# Mutational analysis of a minibinder against a TIGR04076 family protein

The target was a TIGR04076 family protein from Bacillota, and the sequence used may represent a single domain. Its binding site combined a helical surface, rich in aromatic, aliphatic and amide side chains, with loops bearing lysine, histidine and cysteine.

Target sequence: MDIKPQTVIKMTVIRKNGYCPIFQEGDQITIRKHCLDTDVNELNKYCYATLADIYPKCNDLRKQPIRTKDYFACRDNGIIEIELERLEDELYDFERKS

Starting sequence of the 89-residue minibinder: GMSKKEKKEEKRRRKENKKRMRKLIRTMKRNVRRLKKEGSSKEIKRKIHILNVLIVLTQKALKNDGMDAQDQEQALDKHINRAKQLMAQ

Computed backbone of the complex, before any changes:
Amino acid sequence: MDIKPQTVIKMTVIRKNGYCPIFQEGDQITIRKHCLDTDVNELNKYCYATLADIYPKCNDLRKQPIRTKDYFACRDNGIIEIELERLEDELYDFERKS
Amino acid sequence: GMSKKEKKEEKRRRKENKKRMRKLIRTMKRNVRRLKKEGSSKEIKRKIHILNVLIVLTQKALKNDGMDAQDQEQALDKHINRAKQLMAQ
């Protein structure tokens, strides 16, 4: 039985310093392993340029201790500032699903 | 760790998964082009945006050397299902 930890990262929009039609201050999403934990219809709420830029930061954060934080300012002159925090892992039994 | 035989099979699976990711990206890009020809309604623009998000996520997974084969397959299955759900709407 291979039970594998599933890394959990919380993305929070911590500051909005100007106009952005997509994000609001306080917006949060959970990233479980390599996927956004959201319904397909909710993906319209994300700037895909910002997602592309934070993806490698998430990869690095998965290698860091739980509660490590990282920060990102969006390409559009830092109008959107994001905090990424590694949360406690969730256990996931890949073999029992089948 | 893994035996030499298991490492070779893991490498083979990862190569196959990258091929599947490239195919999925091509399919989603083709769907974006088809949607653009259908019009520019709010619903069409919404679908194009979501496909672009999925394309970006799949491209990033393709280039992510930190994913083992199981992680790649999990991400692939999720992205494929999301793309199918979107196009069925």
């Amino acid at each position: 039985m291979d039970i594998k930890p599933q890394t959990v990262i919380k993305m929070t929009v911590i500051r909005k310093n100007g106009y952005c039609p997509i994000f609001q201050e306080g917006d949060q999403i959970t990233i479980r392993k390599h996927c956004l934990d959201t319904d397909v219809n909710e993906l319209n709420k994300y700037c895909y340029a910002t997602l592309a830029d934070i993806y490698p930061k998430c990869n690095d954060l998965r290698k860091q201790p739980i509660r490590t934080k990282d920060y990102f300012a969006c390409r559009d002159n830092g109008i959107i500032e994001i905090e990424l925090e590694r949360l406690e892992d969730e256990l996931y039994d890949f073999e029992r699903k089948s | 760790g893994m035996s030499k035989k298991e490492k070779k099979e893991e490498k083979r699976r990862r190569k196959e998964n990258k091929k599947r990711m490239r195919k999925l990206i091509r399919t989603m890009k083709r769907n974006v082009r088809r949607l653009k020809k259908e019009g520019s309604s709010k619903e069409i623009k919404r679908k194009i945006h979501i496909l672009n998000v999925l394309i970006v996520l799949t491209q990033k997974a393709l280039k992510n050397d930190g994913m083992d084969a199981q992680d790649q397959e999990q991400a692939l299955d999720k992205h494929i299902n999301r793309a199918k759900q979107l196009m069925a709407q």

The binder met the target through its second and third helices, the loop between them and its C-terminal residue. Each mutant was made from, and compared with, the best design so far, called the template. Every structure and effect reported here rests on computational prediction rather than measurement.

## I to S at position 50

The mutation of I to S at position 50 was predicted to be very harmful. In the template, I50 of helix 2 rested against target L43 and N44, whereas the mutant could not be placed reliably on the target. Serine is small and polar, and probably left a hydrophobic patch uncovered. The starting design remained the template.

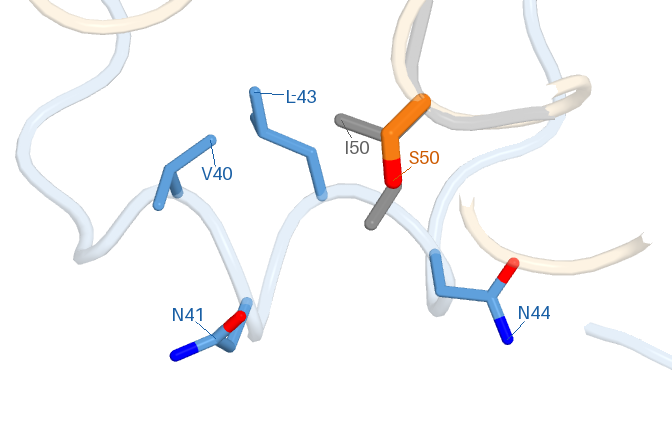
I to S at position 50, overlaid on the template's pose, with the old side chain gray, the new one orange and target V40, N41, L43 and N44 blue. These views use one predicted model apiece and draw its polar contacts as dashes; the text goes by what most predictions agree on, which may be fewer bonds.

## E to D at position 10

Changing E to D at position 10 was predicted to be harmless. This position lay in helix 1, and neither acid made lasting contact with the target, so the shorter side chain presumably had little to disturb. The mutation was not retained.

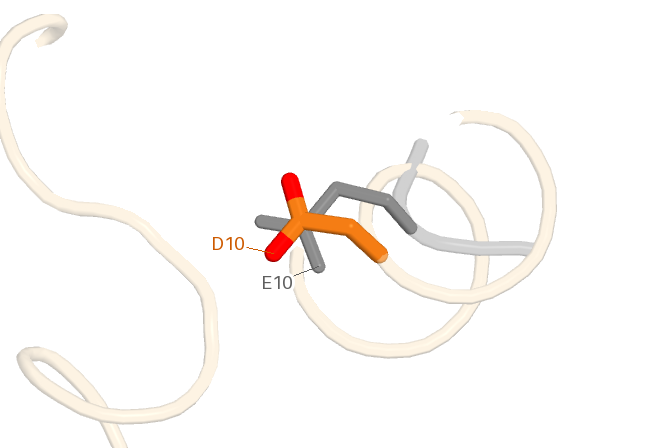
E to D at position 10, with no target residue near enough to be drawn.

## I to F at position 50, Q to N at 70 and D to Y at 71

A mutant combining I to F at position 50, Q to N at position 70 and D to Y at position 71 ranked far lower and was discarded. Its binding mode was uncertain. In the template's helix 3, Q70 only grazed target K4, but D71 formed salt bridges with K4 and K33. Tyrosine removed that charge, and phenylalanine may have been too bulky beside target L43 and N44, although the individual effects could not be separated.

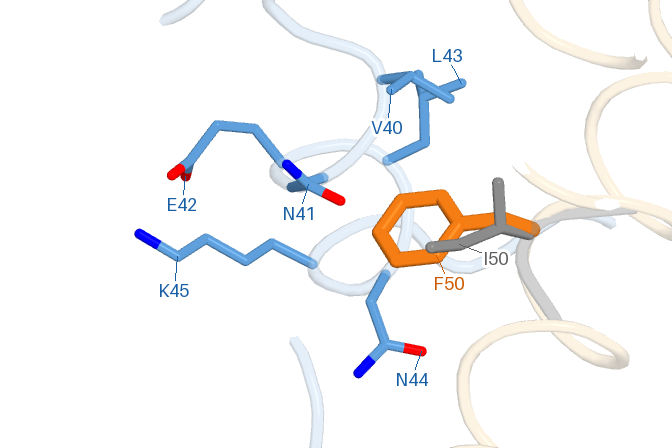
I to F at position 50, overlaid on the template's pose beside target V40 through K45.

## M to L at position 67

With M to L at position 67, the design was predicted to bind worse. M67, in the loop between helices 2 and 3, had lain against target H34, and no dependable arrangement emerged for the mutant. Leucine is also hydrophobic, but its shorter, branched side chain may have followed the histidine ring less well. Methionine stayed.

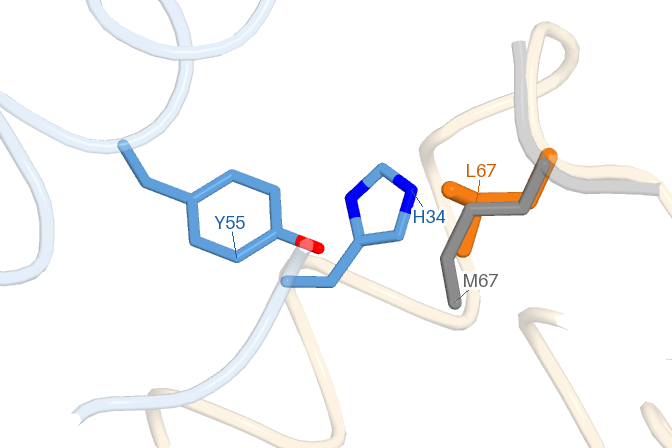
M to L at position 67, overlaid on the template's pose near target H34 and Y55.

## L to M at position 57, D to M at 68 and R to I at 82

The predicted effect of L to M at position 57, D to M at position 68 and R to I at position 82 was negative, and none was kept. In the template, L57 touched target L36, D68 paired with target K4, and R82 hydrogen-bonded to the target backbone at L36 and T38. Nonpolar replacements could supply neither the salt bridge nor those hydrogen bonds. This was a plausible cause, but the mutant's placement was uncertain and no single mutation could be blamed.

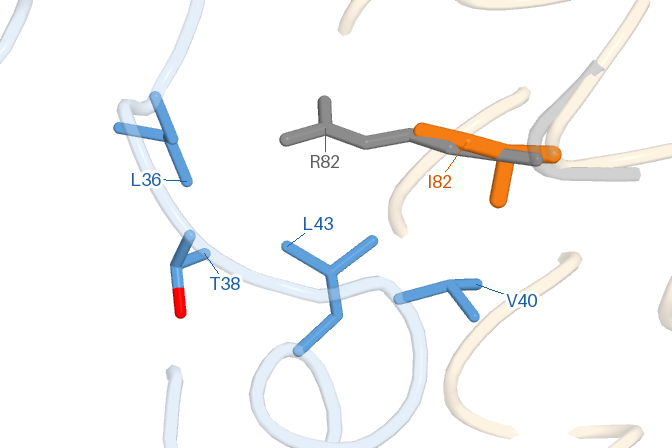
R to I at position 82, overlaid on the template's pose near target L36, T38, V40 and L43.

## K to Q at position 60

The mutant carrying K to Q at position 60 ranked about level with the template and was not adopted. K60, in helix 2, had contacted target A52 and Y55 and hydrogen-bonded to the A52 backbone. Glutamine kept only the Y55 contact. Binder N64 also lost its hydrogen bond to Y55, while binder L57 gained contact with that ring, perhaps offsetting the losses.

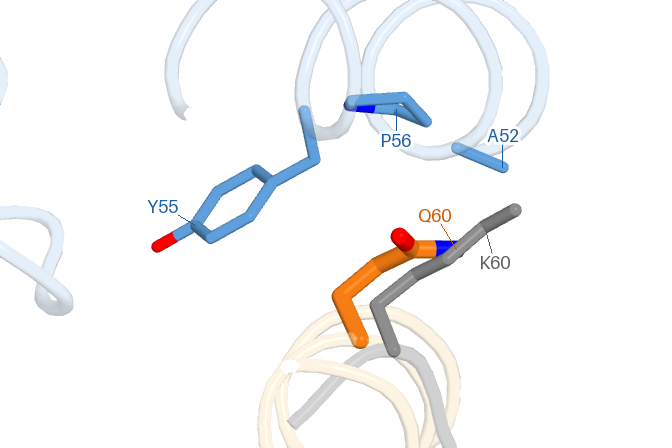
K to Q at position 60, with target A52, Y55 and P56.

## K to I at position 60, N to S at 64 and K to W at 78

Together, K to I at position 60, N to S at position 64 and K to W at position 78 left predicted binding essentially unchanged. I60 still met target Y55, but the short S64 lost the hydrogen bonds to target Y55 and N59. In helix 3, W78 kept lysine's contact with target C35, reached L36 and K97, and hydrogen-bonded to the L36 backbone. Gains and losses may have cancelled, and the template stood.

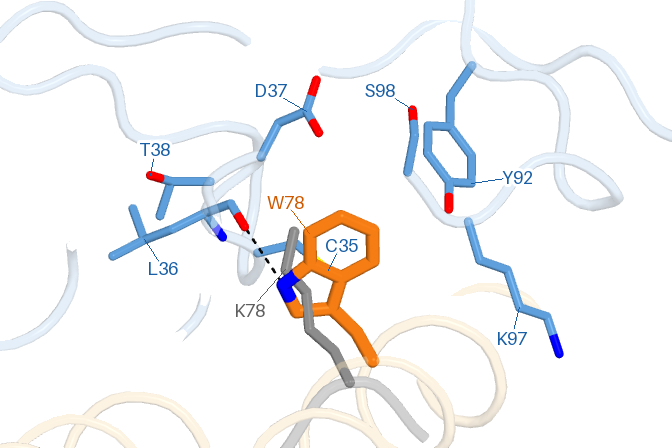
K to W at position 78, with target residues including C35, L36 and K97.

## N to H at position 52, V to I at 53 and A to V at 75

Combining N to H at position 52, V to I at position 53 and A to V at position 75 gave a better predicted binder. H52 lay against target Y48, as asparagine had. I53 retained target L43 and Y48 and added Y46, while V75 settled against target H34 where alanine had only brushed C35. Binder K60 lost its hydrogen bond to the target backbone. Slightly larger hydrophobic side chains probably filled the interface more completely, although no one mutation could be credited. All three entered the template.

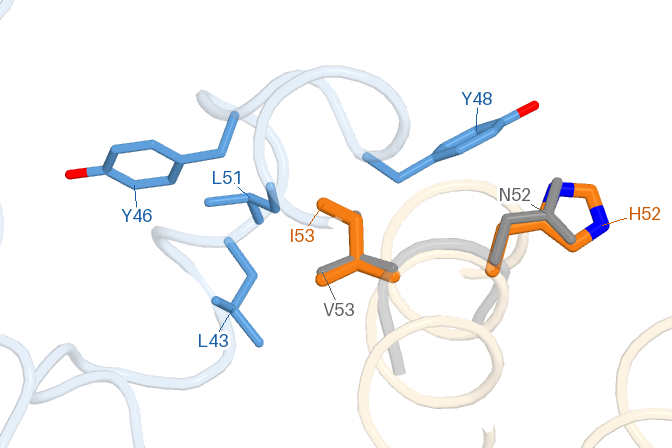
V to I at position 53 and N to H at position 52, with target L43, Y46, Y48 and L51.

## D to E at position 77

The predicted effect of D to E at position 77 was neutral. D77, in helix 3, scarcely reached target K97, and glutamate found no steady partner, suggesting a peripheral position. A new contact between binder Q85 and target V40 brought no evident benefit, and the mutation was dropped.

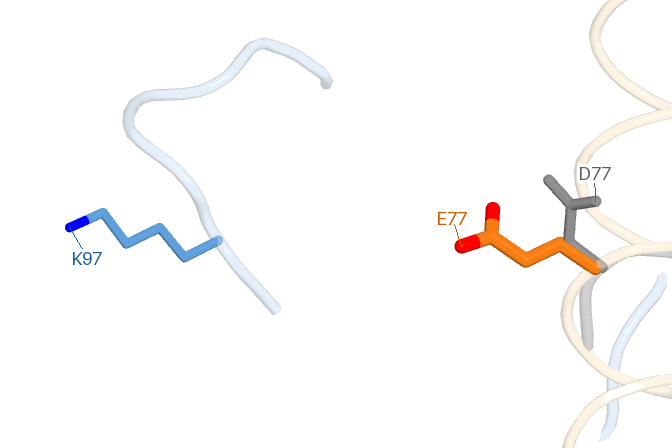
D to E at position 77, with target K97.

## N to D at position 64

Mutating N to D at position 64 was predicted to be helpful. Like asparagine, aspartate in this loop position hydrogen-bonded to target Y55 and N59 and leaned on the Y55 ring, so the contacts alone did not explain the gain. A carboxylate may have accepted stronger hydrogen bonds within nearly the same shape. D64 was carried forward.

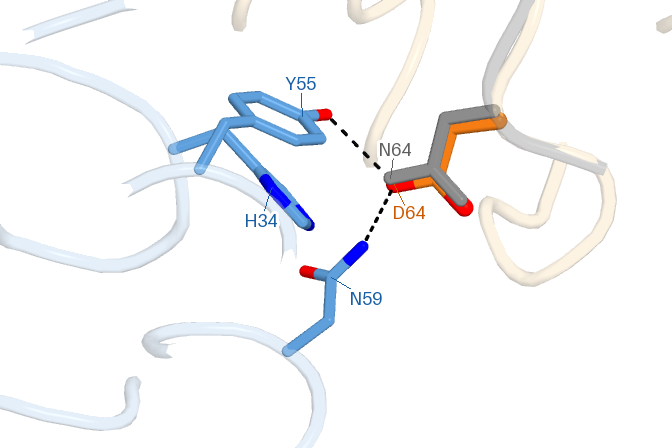
N to D at position 64, with target H34, Y55 and N59.

## D to Y at position 71

Introduced alone, D to Y at position 71 produced a far poorer predicted binder. D71 had bridged target K4 and K33 and touched H34, and without it the binder had no well-defined position. A bulky, neutral ring probably could not replace an acid between these lysines. The mutation was rejected, and it may have sufficed to explain the earlier triple mutant that contained it.

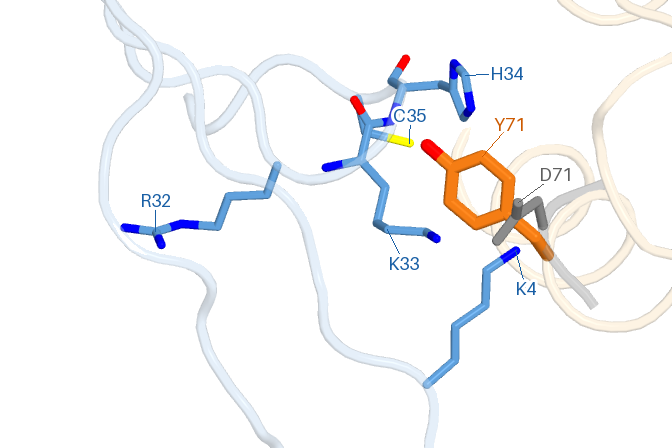
D to Y at position 71, overlaid on the template's pose near target K4, K33 and H34.

## M to R at position 67

The mutant with M to R at position 67 ranked far lower and was set aside. Arginine preserved the contact with target H34 and even added a hydrogen bond, but it brought positive charge close to target K33 and R62. Binder D64 lost its hold on Y55 and binder I50 left V40, although Q74 gained contact with target F94. Repulsion and the disturbed contacts probably outweighed the additions.

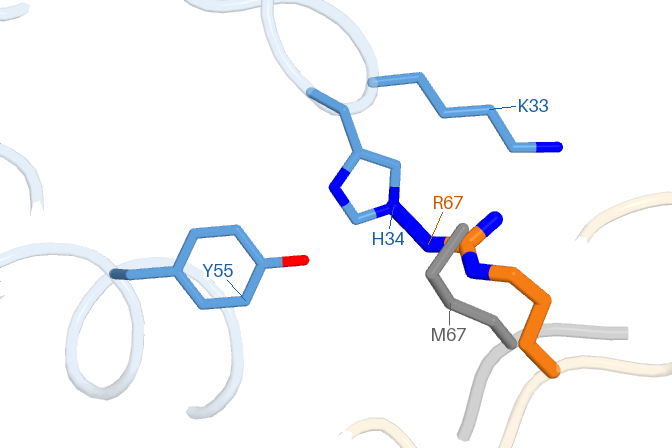
M to R at position 67, with target K33, H34 and Y55.

## R to P at position 46, L to V at 57 and Q to M at 89

The combination of R to P at position 46, L to V at position 57 and Q to M at position 89 was predicted to bind much worse. R46 had hydrogen-bonded to the backbone of target N41 and rested on N44; proline hardly reached N44 and may also have distorted helix 2. V57 lost leucine's contact with target L36, and the terminal M89 exchanged a hydrogen bond to N41 for simple packing. Any of these could have contributed, and none was retained.

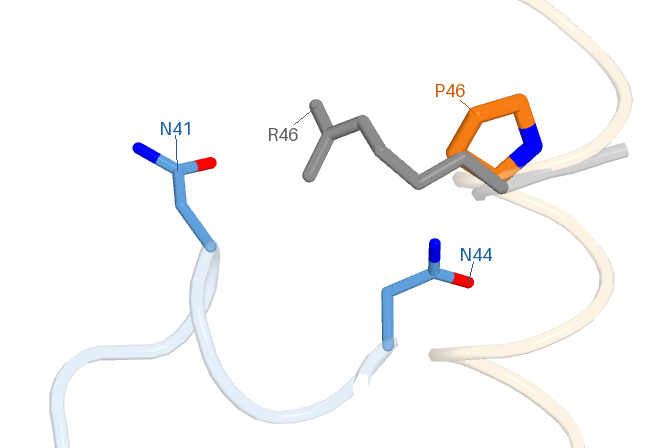
R to P at position 46, with target N41 and N44.

## I to Y at position 53

Changing I to Y at position 53 had a strongly negative predicted effect. I53 had sat among target L43, Y46, Y48 and L51. Tyrosine kept these neighbours, added N44 and C47, and formed hydrogen bonds to the target backbone. Elsewhere on helix 2, however, R46 lost target N44, H49 lost its bond to the Y46 backbone, and I50 lost V40. The large ring apparently made room for itself at their expense, and isoleucine was kept.

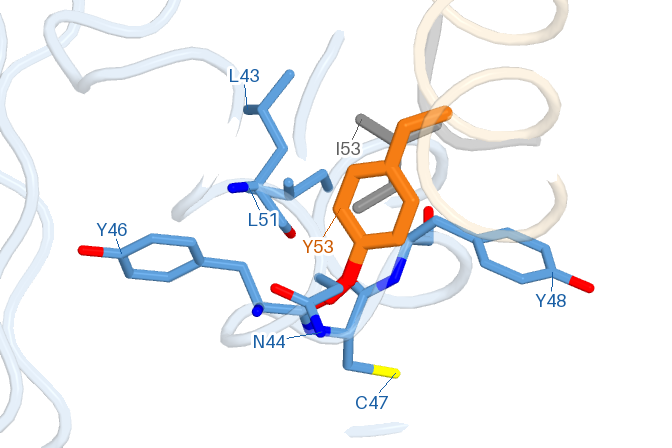
I to Y at position 53, with target L43, N44, Y46, C47, Y48 and L51.

## K to R at position 60

The mutation of K to R at position 60 was predicted to be harmful. Arginine maintained the contacts with target A52 and Y55 and restored a hydrogen bond to the A52 backbone, while binder Q74 gained target F94. These contacts did not account for the decline. The template kept its lysine.

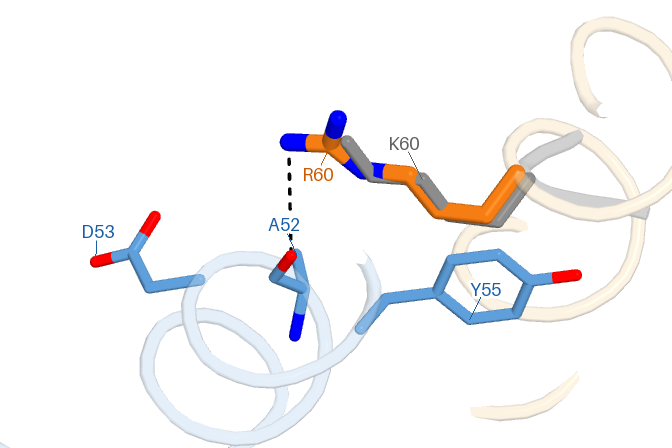
K to R at position 60, with target A52, D53 and Y55.

## K to Q at position 60 alongside D64

On the current template, K to Q at position 60 ranked far lower and was rejected. Glutamine stayed on target Y55 but exchanged A52 for H34. Binder D64 likewise turned to H34, giving up its hydrogen bonds to Y55 and N59. Because the same mutation had been neutral in the starting design, lysine may have become important for orienting the now acidic residue 64, although the templates also differed at positions 52, 53 and 75.

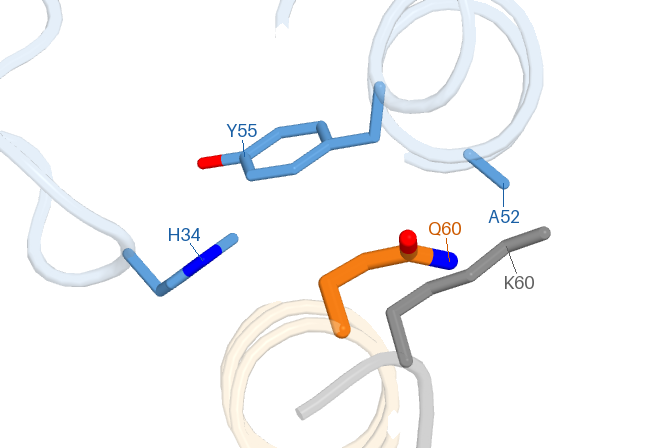
K to Q at position 60, with target H34, A52 and Y55.

## A to M at position 61

With A to M at position 61, the design was predicted to bind better and became the template. Like alanine, methionine at this helix 2 position only skimmed target Y55. The differences lay elsewhere: binder Q74 gained a hydrogen bond to K33 and contact with F94, binder V75 reached K33, and binder L57 lost L36. The benefit was therefore probably indirect, perhaps through a shift in how helix 3 was seated.

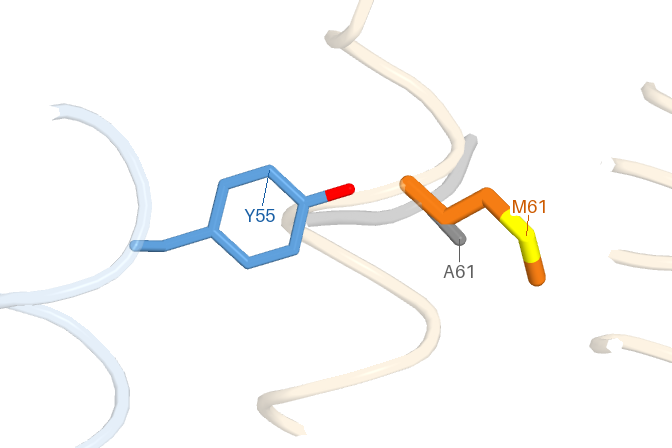
A to M at position 61, with target Y55.

## The final design and the target's preferences

The best design carried N to H at position 52, V to I at position 53, A to M at position 61, N to D at position 64 and A to V at position 75. It was predicted to bind far better than the starting design, and its interface was modelled with confidence.

Final sequence: GMSKKEKKEEKRRRKENKKRMRKLIRTMKRNVRRLKKEGSSKEIKRKIHILHILIVLTQKMLKDDGMDAQDQEQVLDKHINRAKQLMAQ

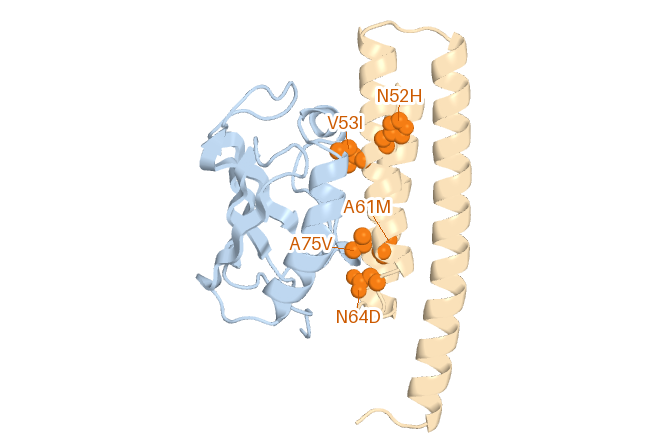
The final complex, with the target pale blue, the binder pale orange and the side chains that differ from the start as orange spheres.

Along helix 2, the predictions favored medium-sized aliphatic side chains: isoleucine at position 50 against target V40, L43 and N44, and at position 53 among L43, Y46, Y48 and L51. Binder H49, H52 and V56 flanked target Y48. Near target Y55, the preferred arrangement was lysine at 60, methionine at 61 and aspartate at 64, with another methionine at 67 against target H34.

Target K4 and K33 were best matched by acid, most clearly at position 71, with D68 also pairing with K4 and V75 packing nearby. Binder R46, R82 and Q89 supplied hydrogen bonds around target L36, T38 and N41, although they were only mutated in combination.

The predictions disfavored serine at 50, tyrosine at 53 or 71, leucine or arginine at 67 and, in the template containing D64, glutamine or arginine at 60. Overall, they favored close hydrophobic fit and complementary charge over extra contacts that displaced established ones.